The target is a toxin from Spirosomataceae, or possibly one domain of it.

Target sequence: MSEYRISQLAQQDLEDIWGYTIQEWSCEQADKYIGGILASFNSIANGHIIGKPIDYVLPGYKKALYGKHYIFYRISSEGITEIIRILHVRMDVKNRL

Starting minibinder sequence: MFSFPKSEEQEIIEDIYRKQYPPQLEKASKNEQKLIERVFKKALKKVLKNKYGIDLTEEELEYYLSLL

All structures and binding effects described here come from computation, and none from experiment.

## Variant 1: I36F and F40D

What happens when the binder's second helix receives I36F and F40D?

Prediction: The variant ranks far worse than the starting design, which remains the current lead. Binder I36 originally rests against target W18 and L38, and binder F40 also lies against W18. The variant has no reliable bound structure. Extra bulk at 36 or a charge beside the tryptophan ring could be responsible, but the pairing cannot separate them.

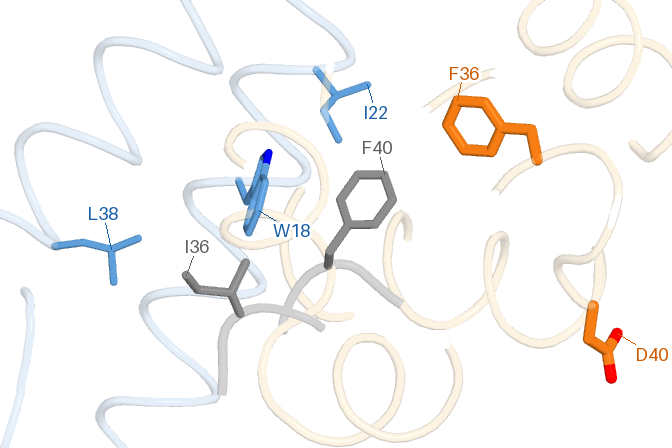
I36F and F40D, with the variant overlaid on the earlier pose, showing old side chains in gray, new ones in orange and target W18, I22 and L38 in blue. Each close-up shows one of several predicted models, with close polar atoms joined by dashes; a bond that most other predictions lack is treated as absent in the text.

## Variant 2: Q24N and F40W

How does the binder fare with Q24N and F40W?

Prediction: It underperforms in silico, and neither replacement is kept. In the current lead, loop residue Q24 only grazes target D31 and G35, while F40 meets target W18. The variant's placement is uncertain. Tryptophan preserves aromatic character at 40 but may be too large for the space, though it is not tested alone.

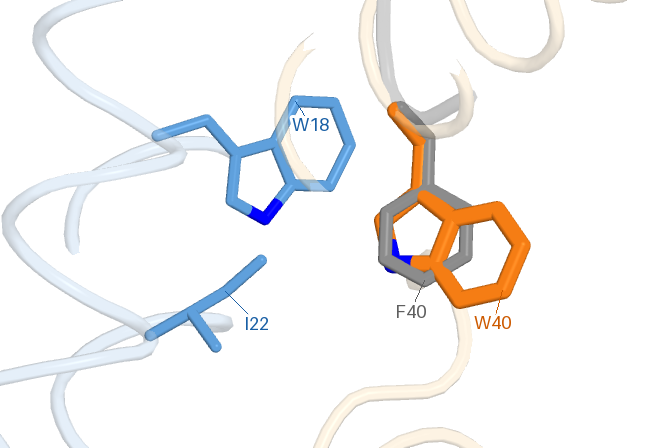
F40W beside target W18 and I22.

## Variant 3: A43S

What does A43S, in the binder's second helix, do?

Prediction: This small replacement is predicted to be very damaging and is dropped. The alanine's methyl group sits against target W18, and with serine no dependable complex emerges. A likely explanation is that the added hydroxyl is poorly suited to a tight, nonpolar contact. Serine also favors helices less than alanine does.

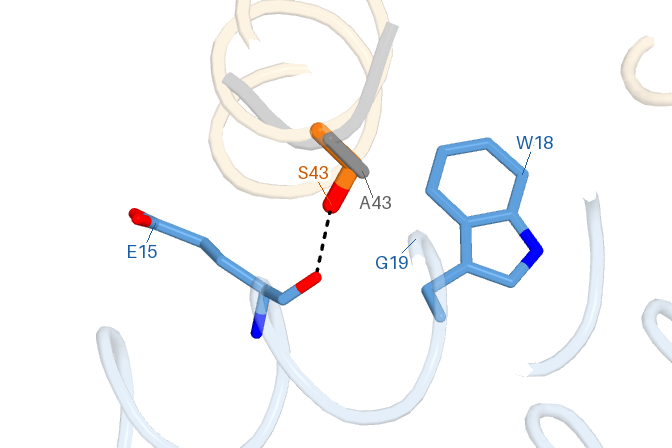
A43S with target E15, W18 and G19.

## Variant 4: A43I

And if the same binder position takes A43I?

Prediction: The variant ranks far below the current lead. Isoleucine is hydrophobic, like the alanine that touches target W18, but it is much larger and branches close to the backbone. No trustworthy pose is found. Together with the serine result, this suggests that position 43 needs to be both small and nonpolar.

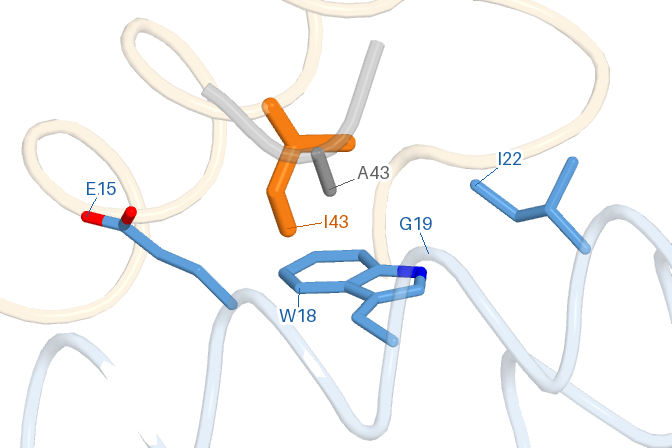
A43I among target E15, W18, G19 and I22.

## Variant 5: F40M

What is the effect of F40M on its own?

Prediction: It ranks worse, so the binder keeps phenylalanine. M40 still lies against target W18, as F40 does, so the difference may be in the quality of that contact. A flexible methionine probably covers the tryptophan less well than a rigid phenyl ring does.

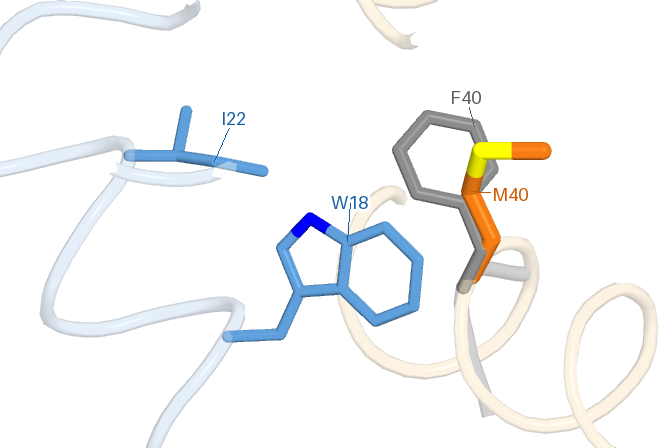
F40M next to target W18 and I22.

## Variant 6: I36Q and V47I

How do I36Q and V47I work together in the binder's second helix?

Prediction: The pair underperforms badly in silico and is discarded. In the current lead, I36 contacts target W18 and L38, and V47 fits against target G19, I22 and Q23. The variant cannot be positioned with confidence. Glutamine brings a polar amide to a hydrophobic patch, while isoleucine may crowd the close approach over the target's glycine. Either could explain the drop.

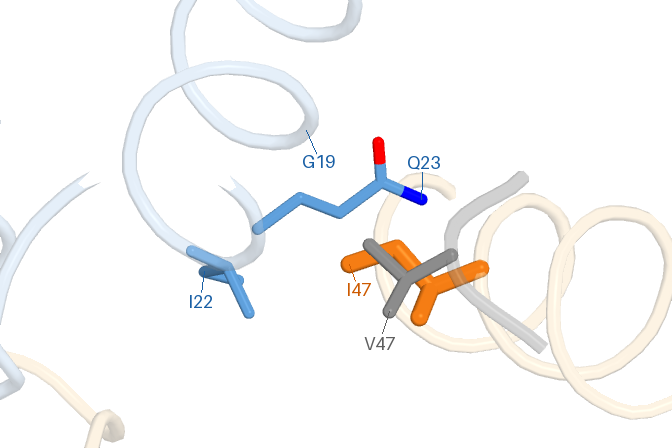
V47I facing target G19, I22 and Q23.

## Variant 7: L35H, R38F and K46A

What follows from combining L35H, R38F and K46A in the binder?

Prediction: The combination is predicted to be severely damaging, and the current lead stands. Binder L35 nestles against target Y4, I6 and Q11, binder R38 hydrogen-bonds to Q11, and binder K46 forms a salt bridge with target D16. The replacements make a hydrophobic contact more polar and remove both positive side chains. With no reliable structure for the variant, the blame cannot be divided.

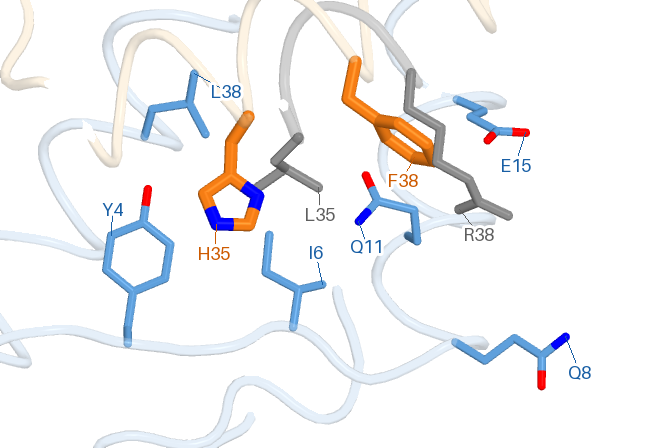
L35H and R38F with target Y4, I6, Q8, Q11, E15 and L38.

## Variant 8: Q20S

How does Q20S, in the loop after the binder's first helix, compare?

Prediction: It ranks better and becomes the current lead. Glutamine touches target I22 and C27, whereas serine reaches only C27. The contacts alone do not explain the gain. Perhaps a shorter side chain lets the loop settle more comfortably against the target.

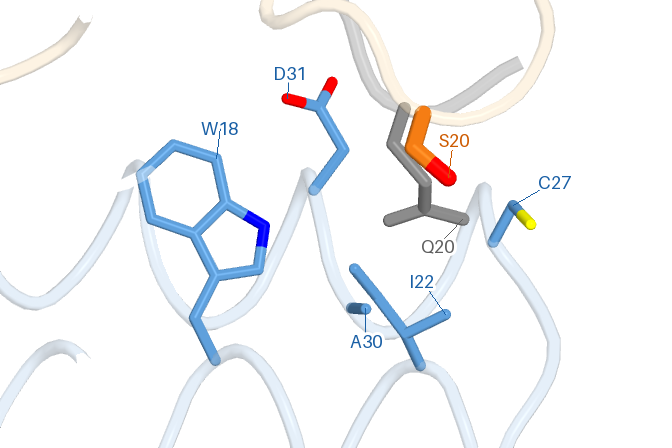
Q20S near target W18, I22, C27, A30 and D31.

## Variant 9: L25Y

What comes of L25Y, further along that binder loop?

Prediction: The replacement is predicted to be advantageous and joins Q20S in the current lead. Neither leucine nor tyrosine makes lasting contact with the target. Elsewhere, binder Y21 gains a backbone hydrogen bond to target D31, while a salt bridge between binder K46 and target E15 disappears. The benefit is probably indirect, perhaps through the shape of the loop.

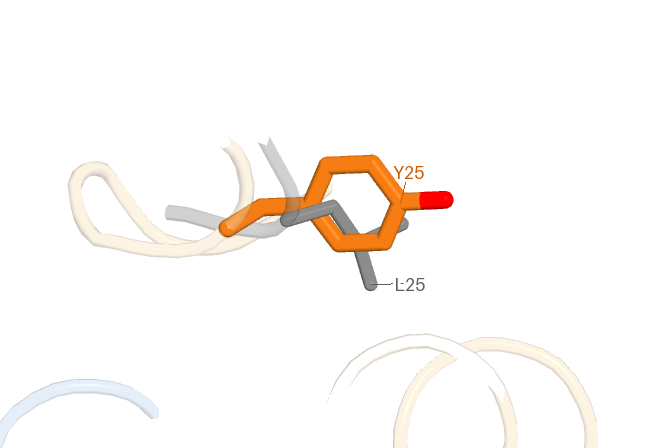
L25Y, with no target residue near enough to draw.

## Variant 10: P23N and A43E

Where do P23N and A43E leave the binder?

Prediction: Far behind the current lead in silico, so both are set aside. Loop residue P23 only brushes target D31, and A43 rests on target W18. The variant lacks a credible pose. Glutamate puts bulk and charge where serine and isoleucine already fare poorly, with the acidic target E15 nearby. Losing proline may also loosen the loop.

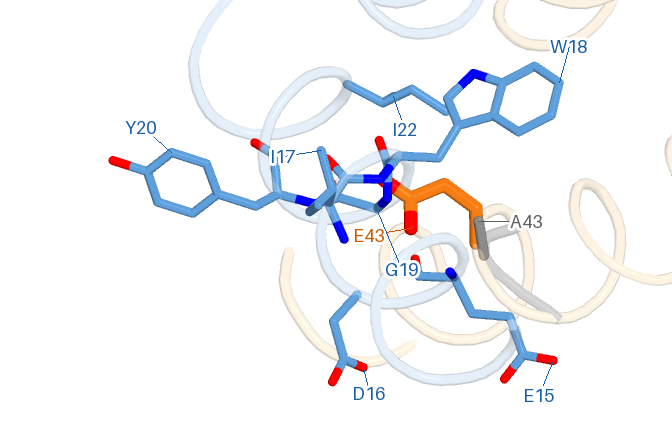
A43E, with the variant overlaid on the earlier pose, beside target E15, D16, I17, W18, G19, Y20 and I22.

## Variant 11: S20Q, Y25I and E59K

What if the binder takes S20Q, Y25I and E59K?

Prediction: This variant ranks much worse and is not carried forward. In the current lead, S20 lightly touches target D31, while the restored glutamine returns to target I22 and C27. Position 25 and position 59, in the third helix, have no stable target contact before or after. The backbone hydrogen bond from binder Y21 to D31 is lost. Removing both earlier improvements plausibly explains the drop, though E59K may contribute.

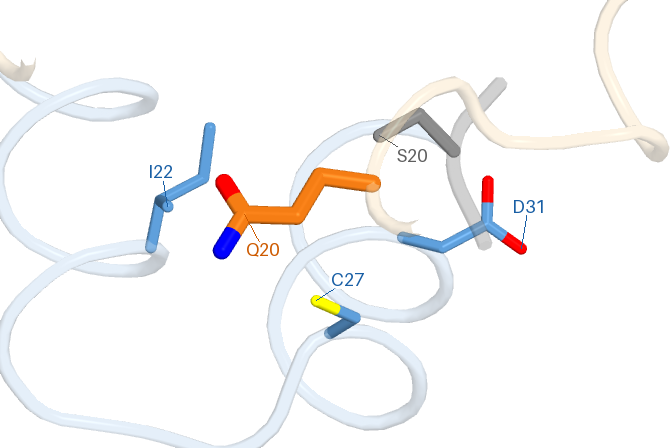
S20Q with target I22, C27 and D31.

## Variant 12: I36T, A43V and K51R

How does the binder's second helix respond to I36T, A43V and K51R?

Prediction: The variant underperforms by a wide margin in silico, leaving the current lead unchanged. Its binding mode is unresolved. Threonine offers less hydrophobic surface than I36 does to target W18 and L38, and valine adds branching where A43 meets W18. Those seem likelier causes than K51R, since binder K51 hardly reaches target Q23, but none is isolated here.

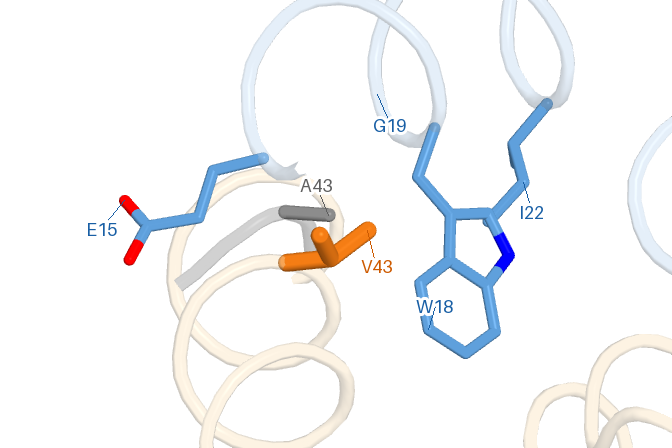
A43V against target E15, W18, G19 and I22.

## Variant 13: Y21K, Q24N and R38N

What do Y21K, Q24N and R38N do to the binder as a set?

Prediction: They are predicted to be advantageous, and all three enter the current lead. K21 keeps the backbone hydrogen bond to target D31, a bond that does not need tyrosine's ring. In the preceding lead, Q24 touches target G35 and hydrogen-bonds to its backbone, and R38 just grazes target Q11. Neither new asparagine holds a target contact, but binder A43 now also meets target E15.

The gain cannot be assigned to one replacement. Q24N is evidently acceptable in this setting, which hints that F40W was the problem in variant 2.

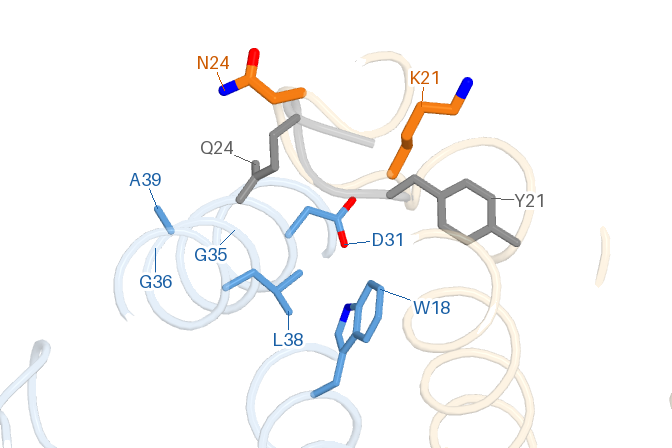
Q24N and Y21K with target W18, D31, G35, G36, L38 and A39.

## Variant 14: I36N

What does the binder show with I36N alone?

Prediction: It ranks far worse, and isoleucine stays. No convincing complex is obtained once asparagine replaces the side chain that spans target W18 and L38. This isolates position 36 and supports the inference that the patch needs a well-fitted hydrocarbon partner. An amide buried there would give up water with little in return.

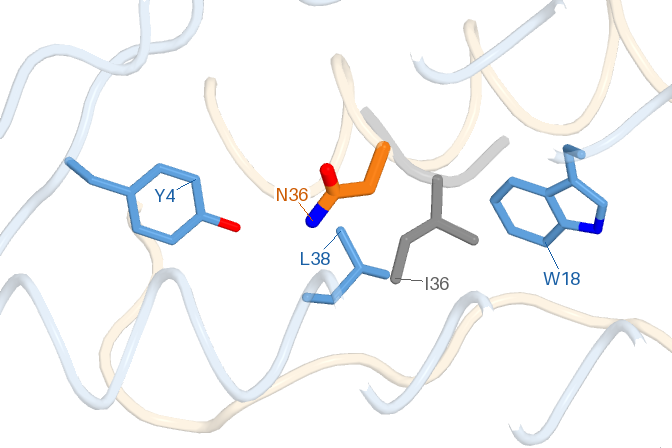
I36N near target Y4, W18 and L38.

## Variant 15: E32Y and N50Q

How do E32Y and N50Q, toward opposite ends of the binder's second helix, turn out?

Prediction: Together they are predicted to be highly damaging, and neither is adopted. Binder E32 lies against target Y4 and hydrogen-bonds to both Y4 and N42, whereas binder N50 only skims target Q23. The variant has no dependable pose. Exchanging a hydrogen-bonded carboxylate for a bulky ring is the more plausible cause, although N50Q cannot be excluded.

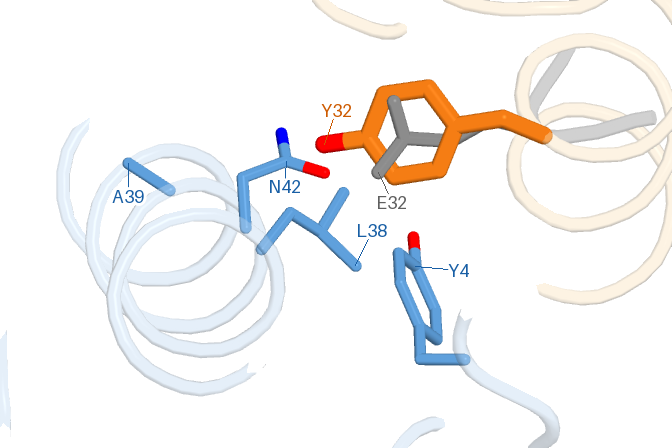
E32Y with target Y4, L38, A39 and N42.

## Variant 16: V39P

What is the result of V39P, midway along the same helix?

Prediction: The variant falls far short of the current lead in silico. Binder V39 sits against target L14, E15 and W18, and with proline the complex is no longer modelled reliably. Proline lacks the backbone NH needed for helical hydrogen bonding, so it probably distorts the helix that carries most of the interface.

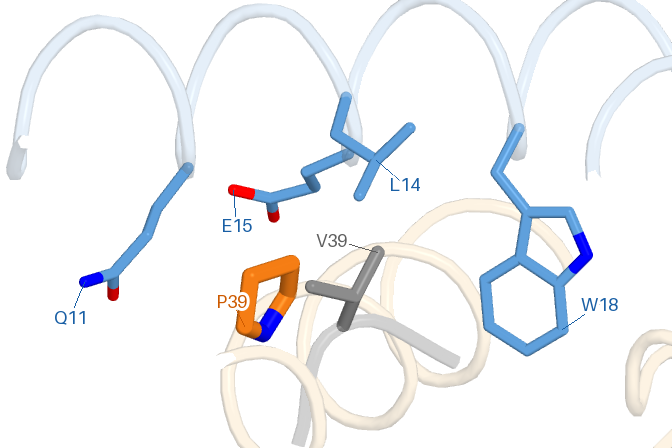
V39P facing target Q11, L14, E15 and W18.

## Variant 17: M1G and K27R

What about M1G at the binder's N-terminus, with K27R in the loop before its second helix?

Prediction: The pair outperforms the current lead in silico and takes its place. Neither position has a persistent target contact, before or after. Binder P23 now settles against target D31, which may reflect a small shift in the loop. The contacts do not reveal which replacement matters, or why.

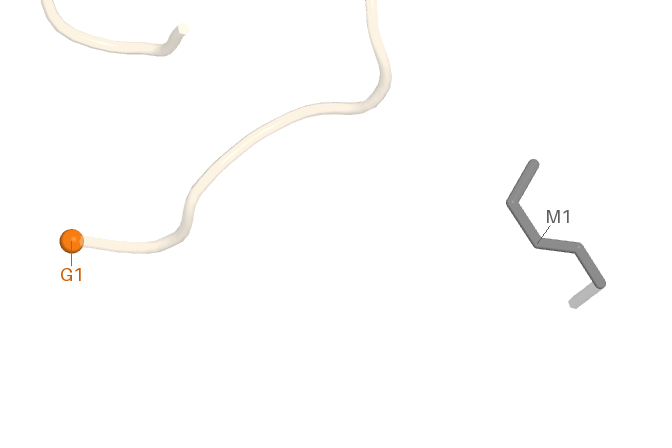
M1G, with the old binder overlaid on the new pose and no target residue close enough to draw.

## Variant 18: I36V and K45L

How does the binder compare after I36V and K45L?

Prediction: It ranks worse, and both replacements are left out. V36 still touches target W18 but no longer reaches target L38, and binder P23 loses its contact with target D31. Position 45 stays clear of the target as either lysine or leucine. Valine, one carbon shorter than isoleucine, probably underfills the patch, though K45L may play a part.

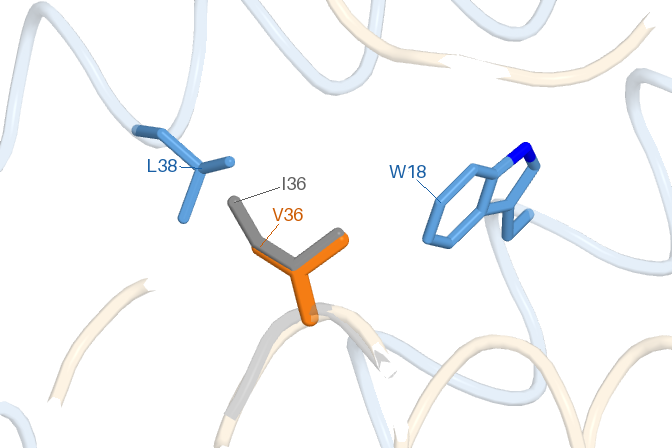
I36V beside target W18 and L38.

## What the target wants

The best design overall is variant 17, which carries M1G, Q20S, Y21K, Q24N, L25Y, K27R and R38N. It ranks far better than the starting design, and its interface is predicted with confidence.

Final sequence: GFSFPKSEEQEIIEDIYRKSKPPNYERASKNEQKLIENVFKKALKKVLKNKYGIDLTEEELEYYLSLL

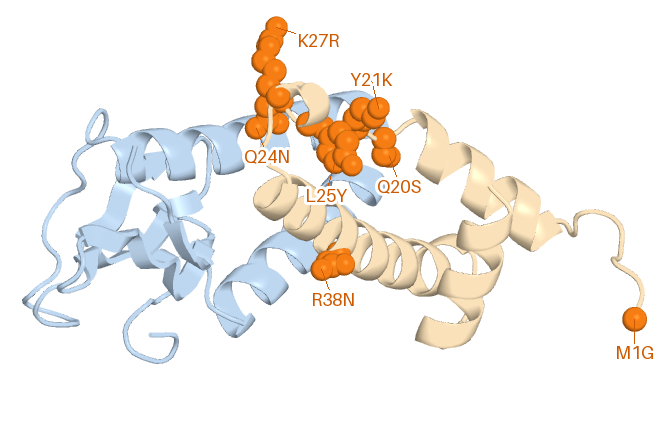
The whole final complex, with the target in pale blue, the binder in pale orange and side chains that differ from the start as orange spheres.

The predictions favor a closely fitted nonpolar surface around target W18, supplied by binder P22, I36, V39, F40 and A43. Isoleucine suits position 36, where it also reaches target L38. Phenylalanine is preferred to methionine at 40, and alanine to both serine and isoleucine at 43. On either side, binder L35 covers target Y4, I6 and Q11, and binder V47 covers target G19, I22 and Q23.

Polar contacts border this core in the model: binder E32 hydrogen-bonds to target Y4 and N42, binder K46 pairs with target D16, and binder N50 hydrogen-bonds to target Q23. These and the flanking hydrophobic residues appear worth keeping, although they were only replaced in combination.

Most retained replacements lie in the binder's loops, where serine at 20 and tyrosine at 25 each help on their own. The favored loop places P23 against target D31 and K32 and makes a backbone hydrogen bond from position 21 to D31. The predictions argue against polar or charged side chains facing W18, added bulk at 43, a shorter side chain at 36, and proline in the middle of the binding helix.